# Reshaping a helical minibinder against a bacterial class III aminotransferase

The target, a bacterial aminotransferase class III-fold pyridoxal phosphate-dependent enzyme, or possibly one domain of it: MDSVHVGGIGGTFGGNPVACAAALSVLDIMEDEKLPQRAIQIGEKINTMVKGIMNSCPWISGIRGLGAMQGIVIIDKDHEPDKEHTSRIHQYALENGLIMITAGTDGNVIRTLMPLTIRDNELDQSLEILSNALRVP

The starting design, a 68-residue minibinder: SVGDLSPEELRAAIDYVEEARSMTAQIIPQKREQIAKGSKKDFYERMLALYEKQYDRYSRILDILYAQ

Co-folded model of the target and the binder:
């Protein structure tokens, strides 16, 4: 039941820019902390880090998401989903204090959602842990 | 503004915030046994506190969106 039907990143957010913009804009309801801008910033930092290591980590197929909600796709040398490698990445991050989930119908997506009110030093620490985890062979 | 969202935009916003809240709810309970090795407890507990607050924020946003 906990199932292969996770709507996730592929559903509402798969390439509809109007829907994506609307989804982020409702974070304005919590105006006191400028959360839409922070969500975008967090997502950009994660994307920059992941793209910066992809050349040395061929198991990273890509990253996609909206704001702070990002998914990182893990594959094996034959370009097939790699559930076991995804699990090792997840376990490393968890052991080092970074809580993420795994997702996807094949269990090969690392999903992260950094807290929007995270401080810069805490975000930097989280990104370091995530970078190290993604490098686990 | 929230009141200006089209039905499509409102559905997309609801779907996004529901997904974010669902992820937050999955994140919160994972904590204890998987972190036992690390001296990372303070960092972990700080992050957990932020996620609990964030869950409440997403719940409030959803209440507003569903009222549209």
């Amino acid at each position: 039941m906990d199932s292969v039907h996770v709507g996730g990143i592929g559903g509402t957010f798969g390439g509809n820019p109007v829907a994506c913009a609307a989804a982020l804009s409702v974070l304005d309801i919590m105006e006191d902390e400028k959360l839409p801008q922070r969500a975008i910033q967090i997502g950009e930092k994660i994307n920059t880090m992941v793209k910066g290591i992809m050349n040395s980590c061929p198991w990273i197929s890509g990253i996609r998401g909206l704001g702070a909600m990002q998914g990182i796709v893990i594959i094996d040398k034959d370009h097939e989903p790699d559930k076991e490698h995804t699990s090792r990445i997840h376990q490393y991050a968890l052991e080092n204090g970074l809580i993420m989930i795994t997702a996807g119908t094949d269990g090969n997506v690392i999903r992260t959602l950094m807290p929007l009110t995270i401080r810069d030093n805490e975000l930097d620490q989280s990104l370091e842990i995530l970078s190290n985890a993604l490098r686990v062979p | 503004s929230v009141g200006d969202l089209s039905p499509e935009e409102l559905r997309a916003a609801i779907d996004y915030v529901e997904e974010a809240r669902s992820m937050t709810a999955q994140i919160i309970p994972q904590k204890r046994e998987q972190i036992a090795k690390g001296s990372k407890k303070d960092f972990y507990e700080r992050m957990l506190a932020l996620y609990e607050k964030q869950y409440d924020r997403y719940s409030r946003i959803l209440d507003i969106l569903y009222a549209q």

The site stretched from a helical surface around target Ala19 and Val26, across strands bearing Met69, Ile101 and Arg111, to loops around Gly97 and Pro115 and a helix carrying Glu122. The binder laid two helices over this largely nonpolar surface. Every structure and binding effect described here was predicted by computation, and none was measured.

## Helix 1 and the far end of helix 2

Round 1, E19D+L65G, was expected to reduce affinity relative to the starting design, the initial running best. Binder Glu19, in helix 1, had packed against target Met69 and formed a salt bridge with Arg111, whereas the shorter aspartate only grazed Met69. In helix 2, glycine gave up binder Leu65's contact with target Val26. Either loss could have mattered, and the pair was dropped.

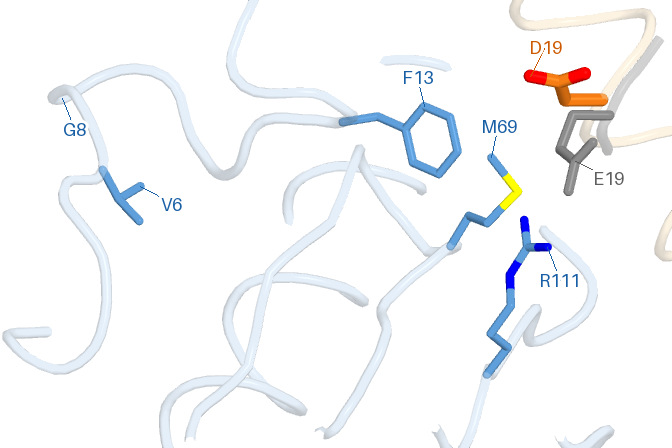
E19D near target Met69 and Arg111, with the old side chain gray, the new one orange and target residues blue. In every panel, a dashed line is a polar contact in that particular model; some don't hold up in repeat predictions, and the text doesn't count them.

In round 2, R57A also lowered the predicted affinity. Binder Arg57, in helix 2, had rested on target Leu35, while alanine merely brushed Met30. Arginine has a long hydrocarbon stem, and losing that packing surface probably explained the decline.

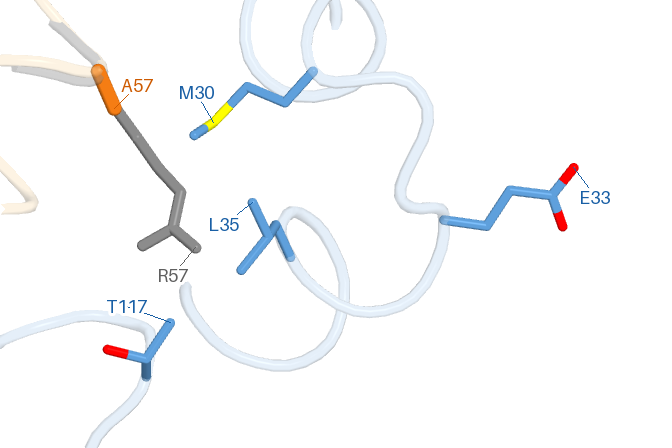
R57A beside target Met30, Glu33 and Leu35.

A13L+I27D, in round 3, was expected to reduce affinity sharply. These helix 1 positions had contacted target Val26 and Ile99, respectively, but the variant could not be placed reliably on the target. Crowding by leucine and a charge against a nonpolar patch were both plausible causes, with no dependable contacts to distinguish them.

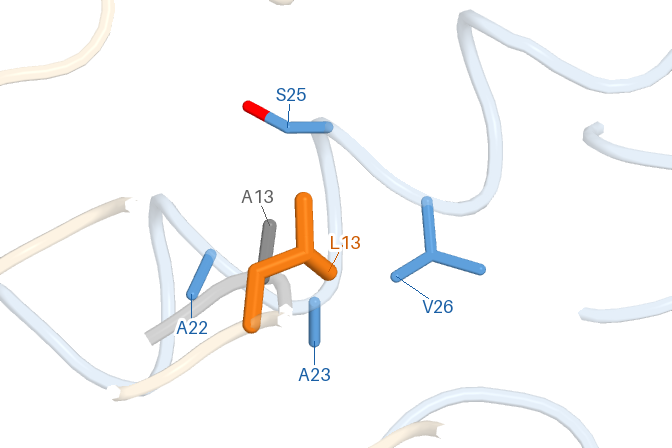
A13L near target Ala22, Ala23 and Val26.

## Helix 1 along the target's strands and helices

Round 4 tested E19D alone, and predicted affinity fell. This time the aspartate kept the salt bridge to target Arg111 but lost the packing on Met69. Charge alone apparently could not replace glutamate's extra reach.

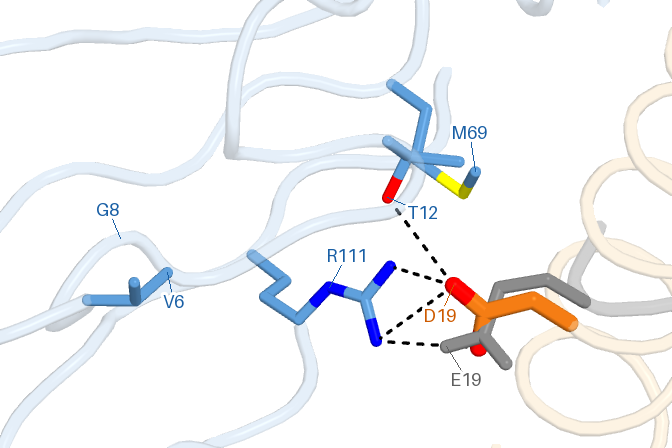
E19D with target Met69 and Arg111.

Round 5 brought E19F+M23E and an expected reduction in affinity. Binder Phe19 packed on target Ile9 and Met69, and Glu23 took over the bridge to Arg111. However, binder Met23 had nestled among target Met69, Ile101, Arg111, Thr112 and Leu113, and glutamate retained only the Ile101 packing. That loss was a likely cause, though the two substitutions were not separated.

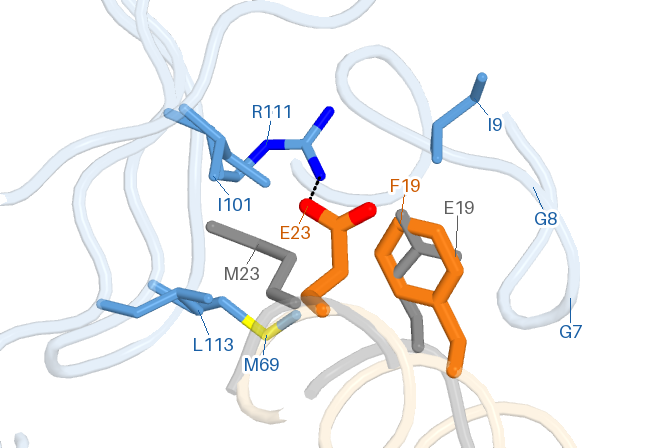
E19F+M23E among target Ile9, Met69, Ile101, Arg111 and Leu113.

With E19Q+K37E in round 6, affinity was expected to stay about the same. Glutamine preserved the packing on target Met69 without a salt bridge, and binder position 37 made no lasting contact before or after. Together with round 4, this suggested that length mattered more than charge at position 19. The running best was retained.

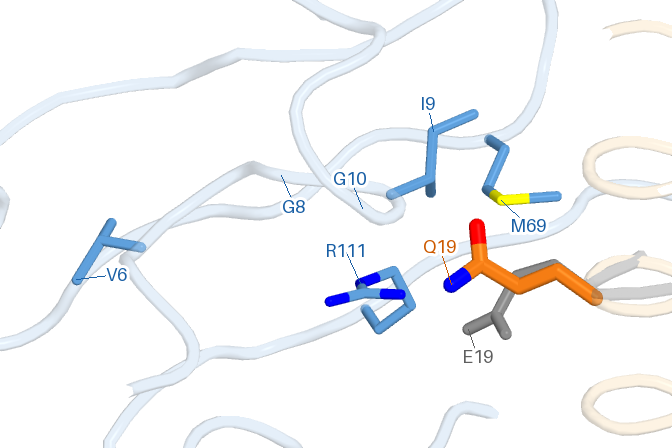
E19Q facing target Met69 and Arg111.

M23D, in round 7, was expected to reduce affinity. Like glutamate before it, aspartate paired with target Arg111 and touched Ile101 but abandoned methionine's other packing. A salt bridge seemed a poor exchange for a flexible, nonpolar side chain filling this hollow.

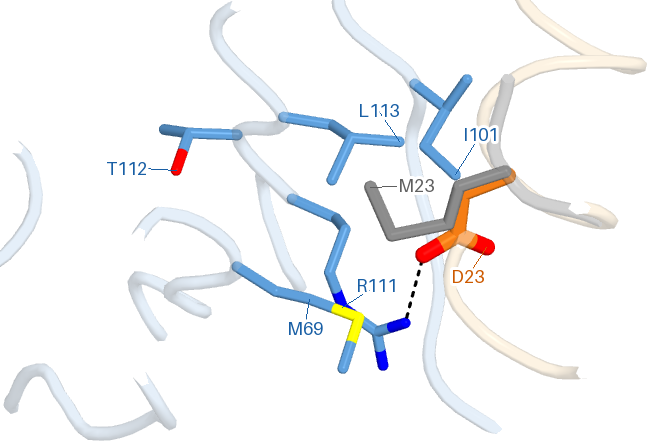
M23D amid target Met69, Ile101, Arg111 and Leu113.

Predicted affinity also declined with A20N in round 8. Both alanine and asparagine made only glancing contact with target Met69 and Leu113. However, nearby binder Tyr16 lost its packing on target Met69 and its hydrogen bond to the Leu66 backbone, so the larger, polar residue may have disturbed how the helix sat.

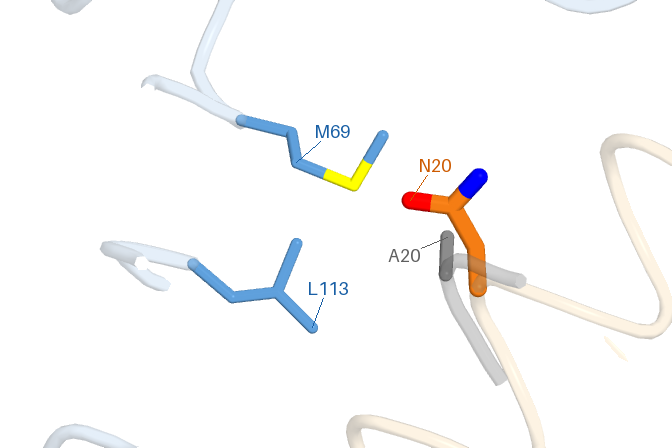
A20N next to target Met69 and Leu113.

Round 9's A12L was expected to reduce affinity. Binder Ala12 had sat against target Ala19, whereas leucine only skimmed Thr12, Phe13, Asn16 and Ala19. Binder Ala13 also lost contact with target Val26, suggesting that the added bulk prevented a close approach. The starting design remained the running best.

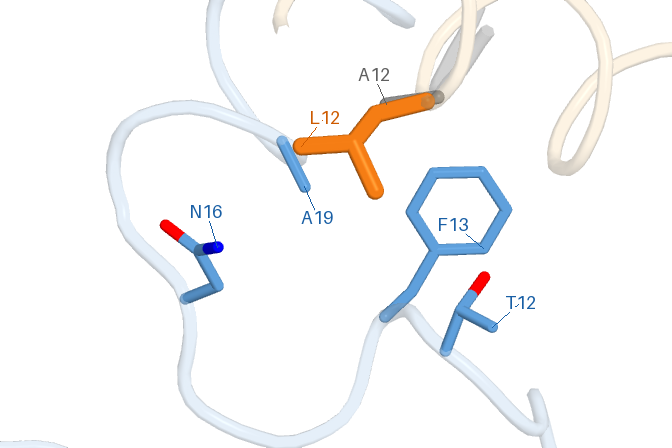
A12L near target Thr12, Phe13, Asn16 and Ala19.

## The turn between the helices and the target's Gly97 loop

In round 10, S39N+Y44F was expected to enhance affinity, and it became the running best. Binder loop position 39 had no steady contact with either side chain. Early in helix 2, Tyr44 had packed on target Ile99, while phenylalanine lay against Gly97. Binder Lys31 also gained a hydrogen bond to that glycine's backbone. Removing the hydroxyl may have let this region settle differently, but neither substitution was tested alone.

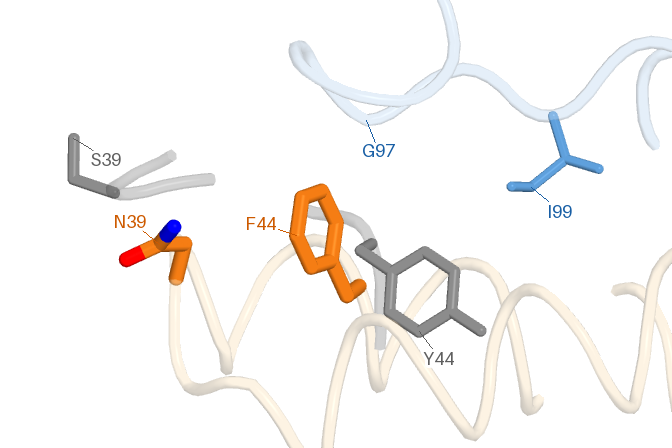
Y44F+S39N near target Gly97 and Ile99.

Round 11 added F43D, which enhanced predicted affinity and was carried forward. In the running best, binder Phe43 had packed on target Glu122 and Gln125, yet aspartate made no persistent contact. Binder Met47 gained packing on target Pro115 while Leu50 lost Ile118. These contacts did not readily explain the improvement.

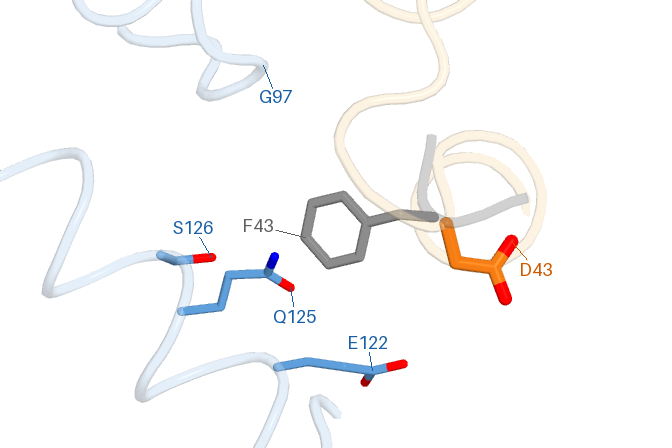
F43D opposite target Gly97, Glu122, Gln125 and Ser126.

K31V+D43R, in round 12, was expected to enhance affinity further and became the running best. Valine traded binder Lys31's hydrogen bond for packing on target Ile99. Binder Arg43 reached where aspartate had not, packing on target Gly97 and Gln125 and hydrogen bonding to the Gly97 backbone, Gln125 and Ser126. Binder Asn39 now also bonded to the backbone of target Leu94 and Glu95. Arginine's length and hydrogen-bond donors seemed suited to this polar edge, although valine may have shared the credit.

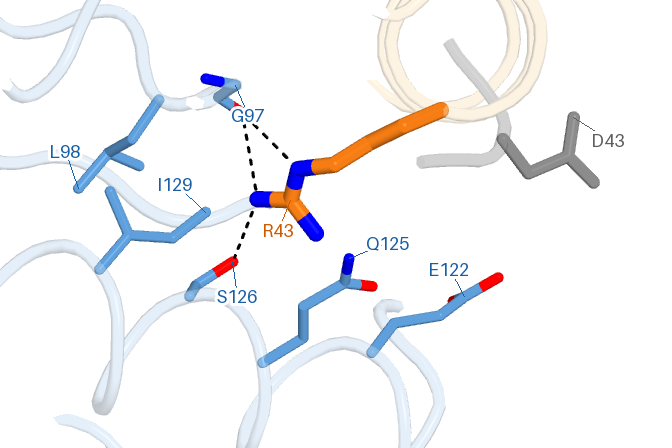
D43R with target Gly97, Gln125 and Ser126.

## Along both helices

Round 13, L5I+A13E, left the expected affinity essentially unchanged and was not kept. Binder Leu5, in the opening loop, had hardly reached target Ala22 and Val26, whereas isoleucine packed on Phe13. Glutamate lost binder Ala13's contact with target Val26. The binder shifted on the target, and gains may have offset losses.

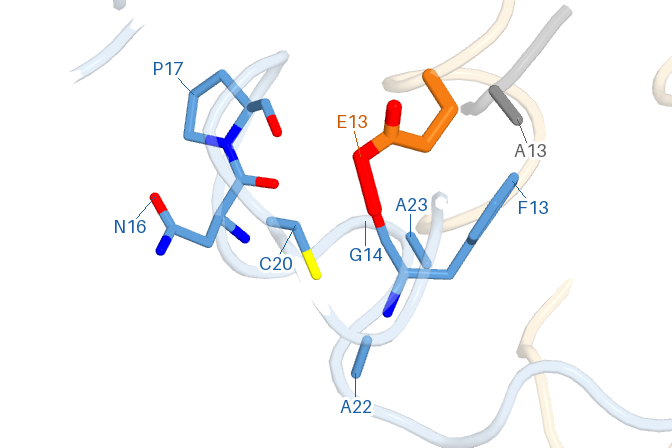
A13E near target Phe13, Ala22 and Ala23.

For A12R+L50I in round 14, the expectation was reduced affinity. Arginine packed on target Val18 instead of Ala19, and binder Tyr16 lost target Leu24. In helix 2, isoleucine kept Leu50's contact with target Pro115 but missed Ile118. Bulk at position 12 may again have interfered, though the altered branching at position 50 could also have contributed.

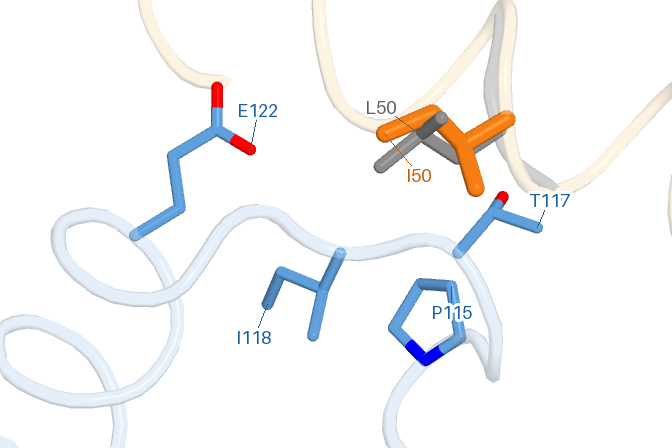
L50I beside target Pro115 and Ile118.

R43F+R57A, in round 15, was expected to reduce affinity greatly. Phenylalanine still touched target Gly97 but could not make arginine's hydrogen bonds, and binder Asn39's backbone bonds to the target vanished too. Binder Ala57 packed on target Met30 instead of Leu35. Since R57A had been unfavorable alone, the decline could not be assigned wholly to position 43.

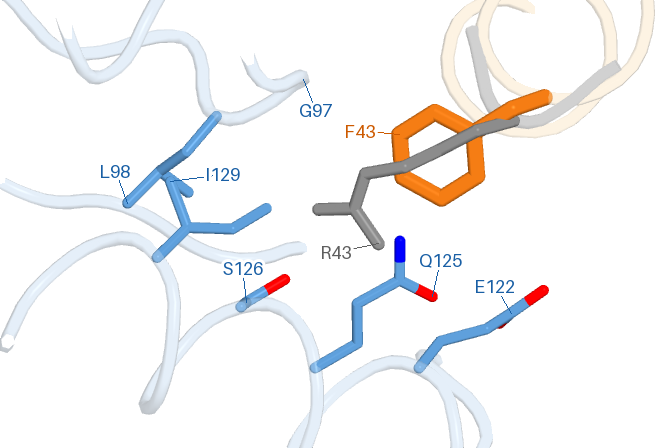
R43F near target Gly97, Gln125 and Ser126.

In round 16, M23W+I27Y brought a large drop in predicted affinity. Tryptophan gained target Gln70 and Thr112 but lost Ile101. Tyrosine extended beyond Ile27's partners, target Ile99 and Ile101, to Met100, Thr112 and Leu113, and hydrogen bonded to the backbone of Arg111 and Leu113. Farther along helix 1, binder Glu9 and Ala12 lost their packing. The aromatic rings may have levered that end away, outweighing the local gains.

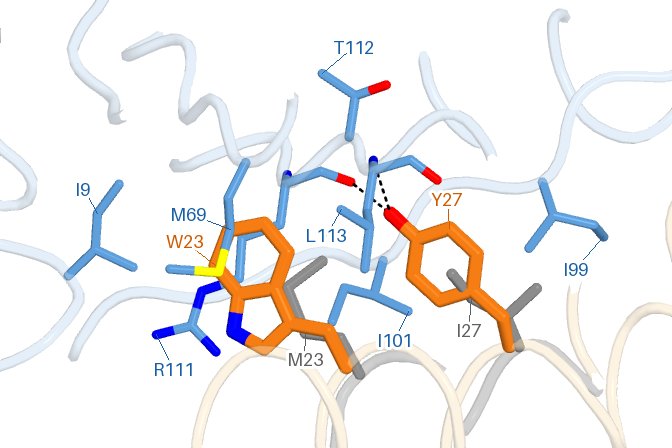
M23W+I27Y among target Met69, Ile99, Ile101, Arg111 and Leu113.

## The whole interface

The best design came from round 12 and carried K31V+S39N+F43R+Y44F relative to the start. Its modelled interface was confident, and its predicted affinity was much enhanced.

Its sequence: SVGDLSPEELRAAIDYVEEARSMTAQIIPQVREQIAKGNKKDRFERMLALYEKQYDRYSRILDILYAQ

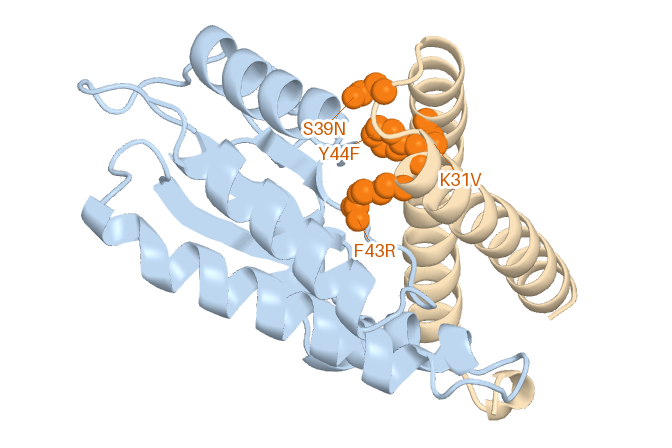
The whole final complex, with the target pale blue, the binder pale orange and side chains that differ from the start shown as orange spheres.

Along helix 1, the predictions favored small residues at binder positions 12 and 20, a side chain long enough to reach target Met69 at 19, methionine at 23 and isoleucine at 27. Binder Tyr16, never varied, packed broadly around target Phe13, Leu66 and Met69. Near the turn, they favored the combination of binder Val31 and Phe44 against target Ile99, with Asn39 and Arg43 hydrogen bonding along the polar edge. Farther down helix 2, they favored keeping binder Leu50 on target Pro115 and Ile118, and Arg57 on target Leu35.

The predictions argued against shortening binder residues 19 or 57, enlarging 12 or 20, placing an acid at 23, or putting large aromatics at 23 and 27 together. Overall, they favored a snug, mostly nonpolar center with hydrogen bonds at its rim.